Antibody substitutions against a SpoVG family protein

A lysine on one strand of the target, ringed by acidic side chains of the starting antibody, marks this site on a SpoVG family protein from the Microgenomates group. Every structure and binding effect described here is predicted by computation, not measured.

Target: MKILDTVKIKIRLKGIDDNPLAIVTLNLNDEIELRFCPILWKQSHTGLFFTMPSLKSHGFQNCVVILNEEEYKELQSKVMQEFLEKAKEHYYPDEFKKIEAAVNKEKEEELNIDELPI

Starting antibody Fv: VH: QVQLVQSGAEVKKPGASVKVSCKASGYTFTNTLVHWVRQAPGQGLEWMGETYTNAGWTTYNEKFKGKATMTRDTSTSTAYMELSSLRSEDTAVYYCTISDQYTDALDYWGQGTLVTVSS VL: DIVMTQTPLSLSVTPGQPASISCRSSQSLLDSEGKNDLEWYLQKPGQSPKLLIYKASNRASGVPDRFSGSGSGTGFTLKISRVEAEDVGVYYCFQNEHVYGTFGGGTKLEIK

Here is the predicted structure of the unmutated complex.
């Protein structure tokens, strides 16, 4: 069973200057709830990205890892799409424009990543 | 048994600051939201903000940005809320409360801390 | 900001009679899972608030079944089927779906 077949996404927006900008809860098959998944601003608000819950121990490390990389990327895309839809209704137009630009810049960097073997 | 025990009542002069503590016991403090709620005398409840205890992330009600500072110490299972530049209208009872993971609601409340600001 | 409007402001009820309290939100409280993120709290005189209802219609542990919540989207109702003396206090609705939490203005329940 694929995550995207059963996932329900709940997004709680924060203030435009907050980091995280949003907190996401993922409900998996009505059996498991992943709480406190952040949508984070990159430094200087140059990007926005979704990630899994993490611990602070000698730096931040994700506590939950989705092993299928393609499924994780599809989940991230779905979360960010739903985030943008909710954000458009909530933030002032000039704020949303900055949010959208940051999301698009992050998405462009992912598509341009060259995974050349070493 | 979950308990939230707040620090005692405070009397302050205008311009001072106050730091209210909220110690949790009978509960796993490190992965929850601690909320702060204000109630001025004879008035209703006002939500002030929340702190995610694991990462220390805070969300403030716009009204209290710059006035309140919310922190926590996971080693002592204690949340803190500090008010700066106190004025007479800051006189209120301040509650800490934490959500339960199953209800996602404010299940556990402290006893409240009265802060009185007077000349 | 979301506005939470409670009516009536106060309510005087003869013991054993029903009571009904309304809460209206300026925006829908329906989340992506189809749940309404609306809670009801009772603050008895001299006490901290206590959770009565969560997700619009679920009774919290230890809350008598004479309390019920209903509604969806922007309109919600708390009903007490038979008011008792211990029900005296101020009732608040609360949402935390949108950005930061918001309480309603409160409804004072008194015994007539």
């Amino acid at each position: 069973m694929k995550i995207l077949d059963t996932v329900k996404i709940k997004i709680r927006l924060k203030g435009i200057d907050d980091n995280p900008l949003a907190i996401v809860t993922l409900n998996l098959n009505d059996e498991i709830e992943l709480r406190f998944c952040p949508i984070l601003w990159k430094q200087s608000h140059t990007g926005l990205f979704f990630t899994m819950p993490s611990l602070k121990s000698h730096g931040f490390q994700n506590c939950v890892v989705i092993l299928n990389e393609e499924e994780y990327k599809e989940l991230q895309s779905k979360v960010m799409q739903e985030f943008l839809e909710k954000a458009k209704e909530h933030y002032y137009p000039d704020e949303f424009k900055k949010i959208e630009a940051a999301v698009n810049k992050e998405k462009e960097e992912e598509l341009n990543i060259d995974e050349l073997p070493i | 048994q979950v308990q939230l025990v707040q620090s005692g009542a405070e009397v302050k002069k205008p311009g001072a600051s106050v730091k209210v503590s909220c110690k949790a016991s009978g509960y796993t403090f490190t992965n929850t939201l601690v909320h702060w709620v204000r109630q001025a005398p004879g008035q209703g409840l006002e939500w002030m903000g929340e702190t995610y205890t694991n990462a220390g992330w805070t969300t403030y009600n716009e009204k209290f940005k710059g006035k309140a500072t919310m922190t926590r110490d996971t080693s002592t299972s204690t949340a803190y809320m500090e008010l700066s530049s106190l004025r007479s209208e800051d006189t209120a009872v301040y509650y800490c409360t934490i959500s339960d993971q199953y209800t996602d609601a404010l299940d556990y409340w402290g006893q409240g801390t009265l802060v009185t600001v007077s000349s | 900001d979301i506005v939470m409007t409670q009516t009536p402001l106060s309510l005087s009820v003869t013991p054993g009679q029903p009571a009904s309290i309304s809460c209206r939100s300026s925006q829908s409280l329906l989340d992506s899972e189809g749940k309404n993120d609306l809670e009801w709290y009772l603050q008895k005189p001299g006490q901290s608030p206590k959770l009565l209802i969560y997700k619009a219609s679920n009774r919290a542990s230890g809350v008598p079944d004479r309390f019920s919540g209903s509604g969806s989207g922007t309109g919600f109702t708390l009903k007490i089927s038979r008011v008792e003396a211990e029900d005296v206090g101020v009732y608040y609705c609360f949402q935390n779906e949108h950005v930061y939490g918001t309480f309603g203005g409160g409804t004072k329940l008194e015994i007539k």

Numbering is sequential along each chain. That lysine, target Lys10, pairs with light-chain Asp31, Asp37 and Glu97. Heavy-chain Glu50 pairs with target Arg12 and Lys14, while heavy-chain Leu33, Tyr52 and Trp57 cover a hydrophobic patch comprising target Pro20, Ile23, Phe36 and Pro38. The starting antibody is the first running best.

1. Heavy-chain threonine 59 to phenylalanine and glutamine 101 to isoleucine, with light-chain valine 99 to methionine, give a mutant predicted to bind better. Phe59 trades a hydrogen bond to target Lys14 for broader packing over Lys14, Asp18 and Pro20. Met99 extends its packing to target Leu13 and Tyr91 and forms a backbone hydrogen bond with Leu13. Ile101 only grazes the target. Extra buried surface plausibly helps, and all three substitutions enter the running best.

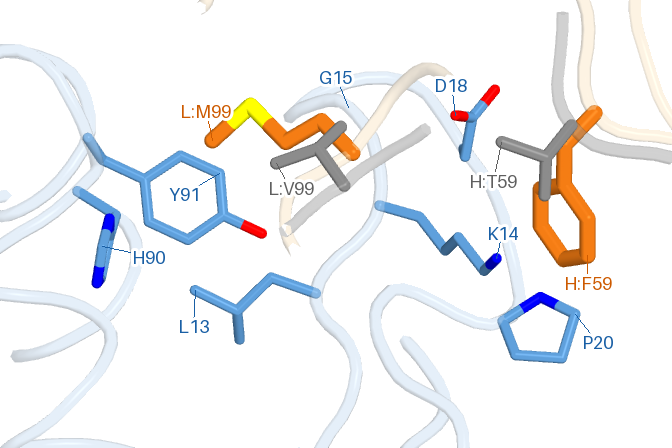
Light-chain valine 99 to methionine and heavy-chain threonine 59 to phenylalanine near target Leu13, Lys14 and Pro20, with old side chains gray, new ones orange and target residues blue. In every panel, a dashed line is a polar contact in that particular model; some don't hold up in repeat predictions, and the text doesn't count them.

2. With light-chain aspartate 31 to glutamate, serine 32 to tryptophan, aspartate 37 to glutamate and histidine 98 to asparagine, predicted binding is essentially unchanged. Glu31 switches from target Lys10 to Lys86, while Glu37 retains Lys10. Trp32 exchanges a hydrogen bond for packing along that strand, and Asn98 hydrogen-bonds to target Lys86 and His90. Gains and losses may cancel, and the running best stands.

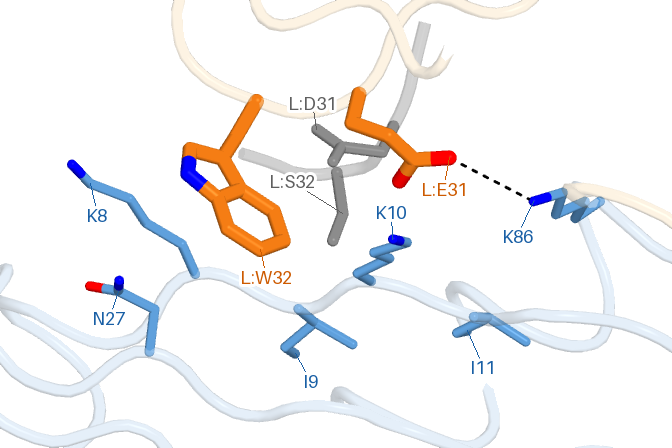
Light-chain serine 32 to tryptophan and aspartate 31 to glutamate near target Lys10 and Lys86, with the old binder overlaid on the new pose.

3. Heavy-chain leucine 33 to phenylalanine, tyrosine 52 to glycine and phenylalanine 59 to leucine accompany light-chain histidine 98 to leucine. The predicted effect is strongly negative, and no reliable complex emerges. Removing the rings that covered target Ile23, Phe36 and Pro20 may leave too little packing.

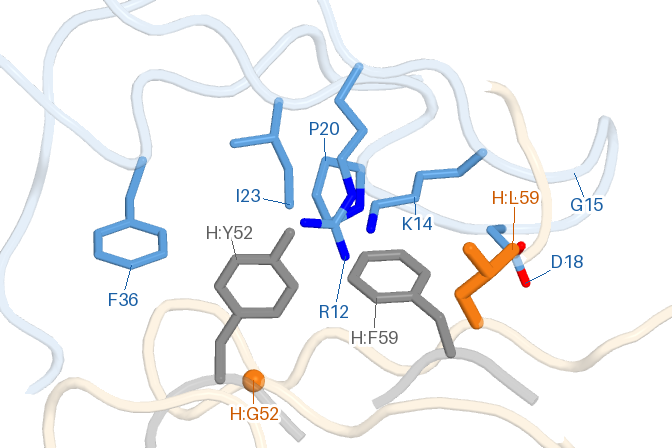
Heavy-chain phenylalanine 59 to leucine and tyrosine 52 to glycine near target Pro20, Ile23 and Phe36.

4. Combining heavy-chain phenylalanine 59 to threonine with light-chain histidine 98 to glycine and methionine 99 to threonine yields what is expected to be a weaker binder. Thr59 regains its hydrogen bond to target Lys14 but leaves Asp18 and Pro20, and both light-chain positions release target His90. New hydrogen bonds apparently cannot repay the lost packing.

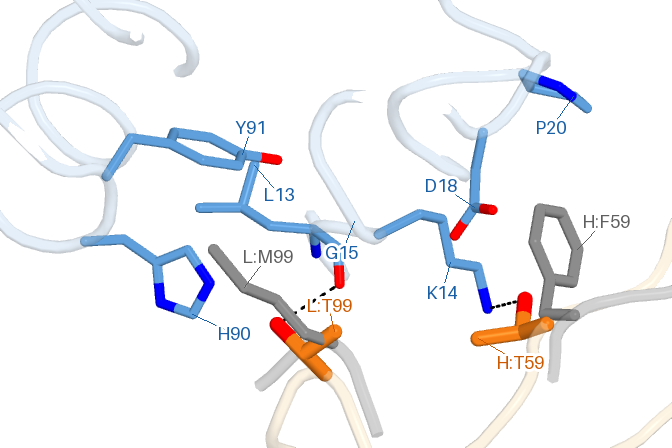
Light-chain methionine 99 to threonine and heavy-chain phenylalanine 59 to threonine near target Lys14, Pro20 and His90.

5. After heavy-chain tyrosine 52 to phenylalanine and phenylalanine 59 to asparagine, plus light-chain glutamine 27 to methionine, predicted binding is sharply reduced. The placement becomes uncertain. Position 52 keeps its ring, so likelier causes are a small polar residue facing target Pro20 or the loss of Gln27's hydrogen bond to target His90.

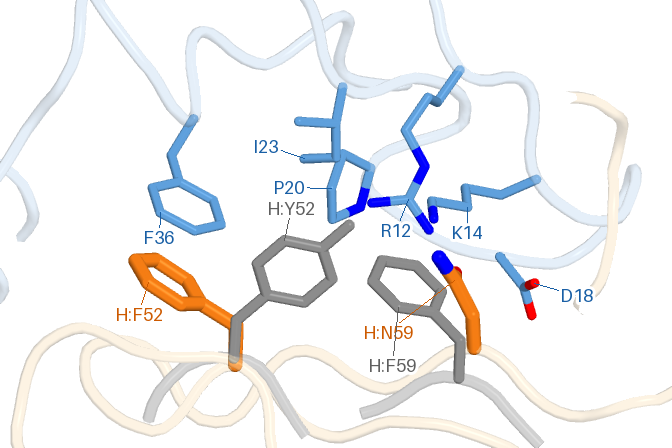
Heavy-chain phenylalanine 59 to asparagine and tyrosine 52 to phenylalanine near target Pro20 and Phe36.

6. Heavy-chain tyrosine 52 to tryptophan, with light-chain aspartate 37 to asparagine and asparagine 96 to tyrosine, leaves predicted binding about level. The antibody shifts, and both new rings rest on target Arg12. Salt bridges from light-chain position 37 to target Lys10 and from heavy-chain Asp104 to target Arg35 disappear, perhaps offsetting that packing. The substitutions are not kept.

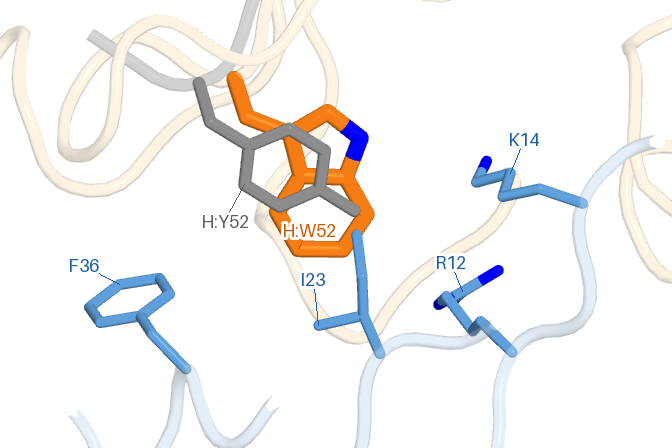
Heavy-chain tyrosine 52 to tryptophan near target Arg12, Ile23 and Phe36.

7. The mutant with heavy-chain tyrosine 52 to arginine and aspartate 104 to tyrosine, plus light-chain serine 32 to proline, is predicted to bind worse. It docks differently: Arg52 reaches target His90, while Pro32 takes over target Ile23 and Phe36. Tyr104 packs against target Arg12, where aspartate had paired with Lys10 and Arg35. Adding positive charge and removing negative charge probably suits this basic surface poorly.

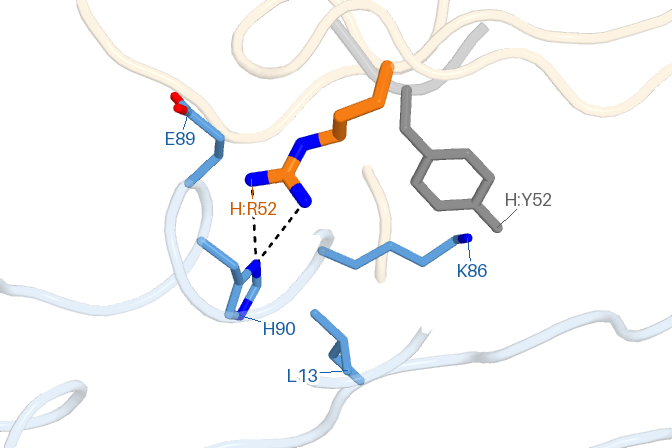
Heavy-chain tyrosine 52 to arginine near target Glu89 and His90, with the old binder overlaid on the new pose.

8. For heavy-chain phenylalanine 59 to aspartate, with light-chain asparagine 96 to aspartate and tyrosine 100 to aspartate, the predicted effect is heavily negative. No binding mode is dependable. Although the site is basic overall, positions 59 and 100 lie near target Asp18, which could repel the new acids.

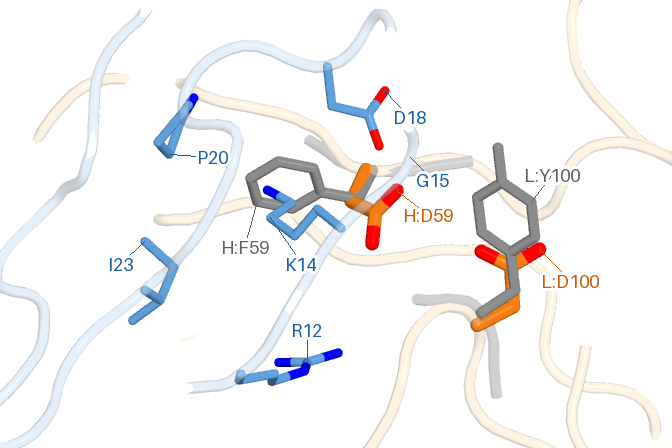
Heavy-chain phenylalanine 59 to aspartate and light-chain tyrosine 100 to aspartate near target Lys14, Asp18 and Pro20.

9. Heavy-chain glutamate 50 to alanine, with light-chain asparagine 96 to leucine and histidine 98 to leucine, is expected to make a much weaker binder. The model settles on no clear arrangement. Alanine cannot keep the salt bridge to target Lys14, and the leucines may be too nonpolar for their surroundings near target Arg12 and His90.

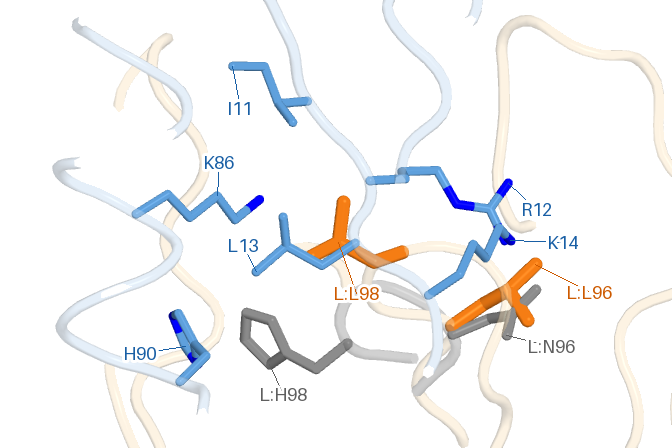
Light-chain histidine 98 to leucine and asparagine 96 to leucine near target Arg12, Lys86 and His90, with the mutant overlaid on the earlier pose.

10. With heavy-chain tyrosine 52 to tryptophan and phenylalanine 59 to aspartate, plus light-chain aspartate 31 to tyrosine, the antibody is predicted to bind far worse. Its position is unresolved. Trp52 was tolerated in mutant 6, so suspicion falls on Asp59 beside target Asp18 and on Tyr31, which cannot form a salt bridge with target Lys10.

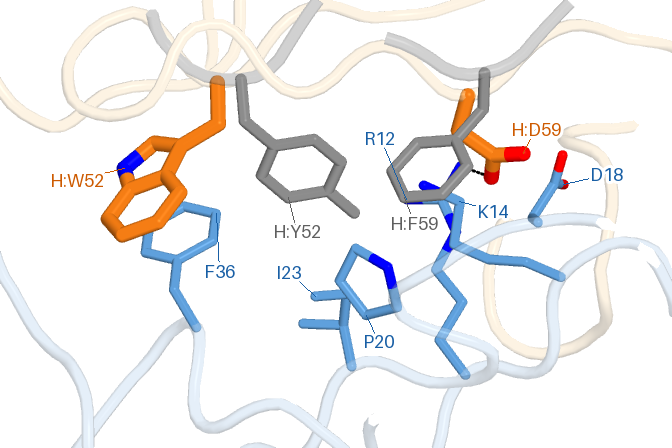
Heavy-chain phenylalanine 59 to aspartate and tyrosine 52 to tryptophan near target Asp18, Pro20 and Phe36.

11. Heavy-chain glutamate 50 to asparagine and asparagine 54 to serine, with light-chain glutamine 27 to proline, greatly reduce predicted binding. No trustworthy structure results. Asn54 hardly met the target, so the likelier costs are the lost charge opposite target Lys14 and a proline that cannot replace glutamine's hydrogen bond to target His90.

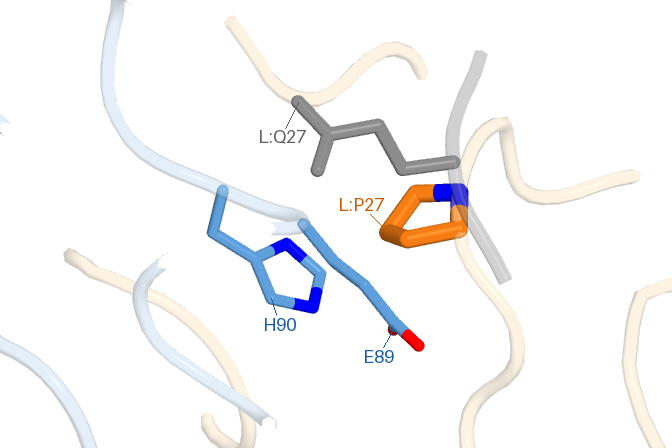
Light-chain glutamine 27 to proline near target Glu89 and His90.

12. When heavy-chain isoleucine 101 to methionine joins light-chain aspartate 31 to glutamine and serine 32 to arginine, predicted binding hardly moves. Gln31 gives up the salt bridge to target Lys10, and Arg32 swaps a hydrogen bond to target Ile9 for a salt bridge to Glu85. Met101's backbone hydrogen-bonds to target Arg35. The trade appears even, and the running best stays.

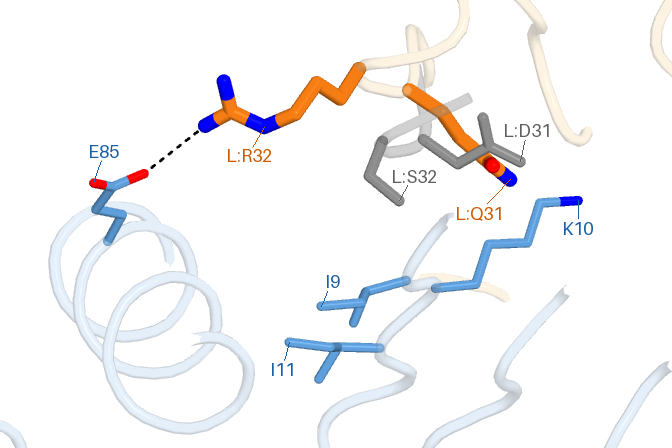
Light-chain serine 32 to arginine and aspartate 31 to glutamine near target Lys10 and Glu85.

13. Heavy-chain tyrosine 52 to leucine, asparagine 54 to glycine and alanine 55 to threonine come with light-chain histidine 98 to aspartate. Predicted binding is improved. Leu52 keeps target Phe36 but releases Ile23, Gly54 makes a backbone hydrogen bond with target Lys56, and Thr55 reaches target Phe60. Asp98 leaves target His90 for a salt bridge with Lys86 and a hydrogen bond to the Leu13 backbone. A closer-fitting heavy-chain loop and the new charge pair may both contribute. All four substitutions join the running best.

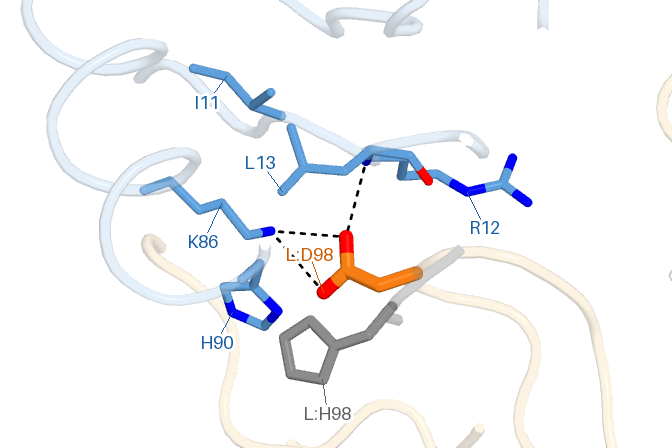
Light-chain histidine 98 to aspartate near target Leu13, Lys86 and His90.

14. Heavy-chain glutamate 50 to aspartate and phenylalanine 59 to leucine, with light-chain aspartate 37 to isoleucine and methionine 99 to tryptophan, have a severely negative predicted effect. The complex cannot be modelled reliably. Asp50 may fall short of target Arg12 and Lys14, Ile37 cannot pair with target Lys10, Leu59 offers less surface, and Trp99 may be too bulky.

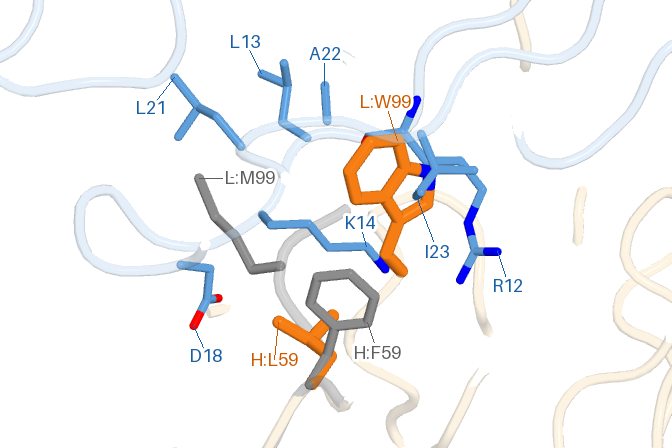
Light-chain methionine 99 to tryptophan and heavy-chain phenylalanine 59 to leucine near target Leu13, Lys14 and Ile23, with the mutant overlaid on the earlier pose.

The overall best is mutant 13, which also carries the substitutions of mutant 1. It is predicted to bind far better than the starting antibody, though its modelled interface is only moderately certain.

Final antibody Fv: VH: QVQLVQSGAEVKKPGASVKVSCKASGYTFTNTLVHWVRQAPGQGLEWMGETLTGTGWTFYNEKFKGKATMTRDTSTSTAYMELSSLRSEDTAVYYCTISDIYTDALDYWGQGTLVTVSS VL: DIVMTQTPLSLSVTPGQPASISCRSSQSLLDSEGKNDLEWYLQKPGQSPKLLIYKASNRASGVPDRFSGSGSGTGFTLKISRVEAEDVGVYYCFQNEDMYGTFGGGTKLEIK

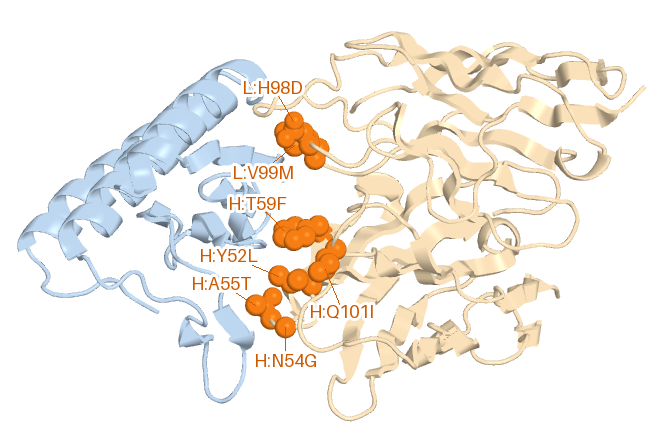
The whole final complex, with the target pale blue, the antibody pale orange and side chains that differ from the start as orange spheres.

No substitution was tested alone, so each preference is an inference. The predictions favor acids aimed at particular basic residues: heavy-chain Glu50 at target Arg12 and Lys14, heavy-chain Asp104 at target Arg35, and light-chain Asp98 at target Lys86. Acids also surround target Lys10, although light-chain Asp31 or Asp37 can be replaced when other contacts appear to compensate.

For packing, the predictions favor aromatic heavy-chain Trp57 and Phe59 over target Pro20 and Ile23, a hydrophobic residue at heavy-chain 52 against target Phe36, and flexible light-chain Met99 beside target His90 and Tyr91. Heavy-chain Gly54 and Thr55 extend the interface to target Lys56 and Phe60. The predictions disfavor acids near target Asp18 and any tested replacement of heavy-chain Glu50 or Phe59, since every mutant that loses either is expected to bind worse.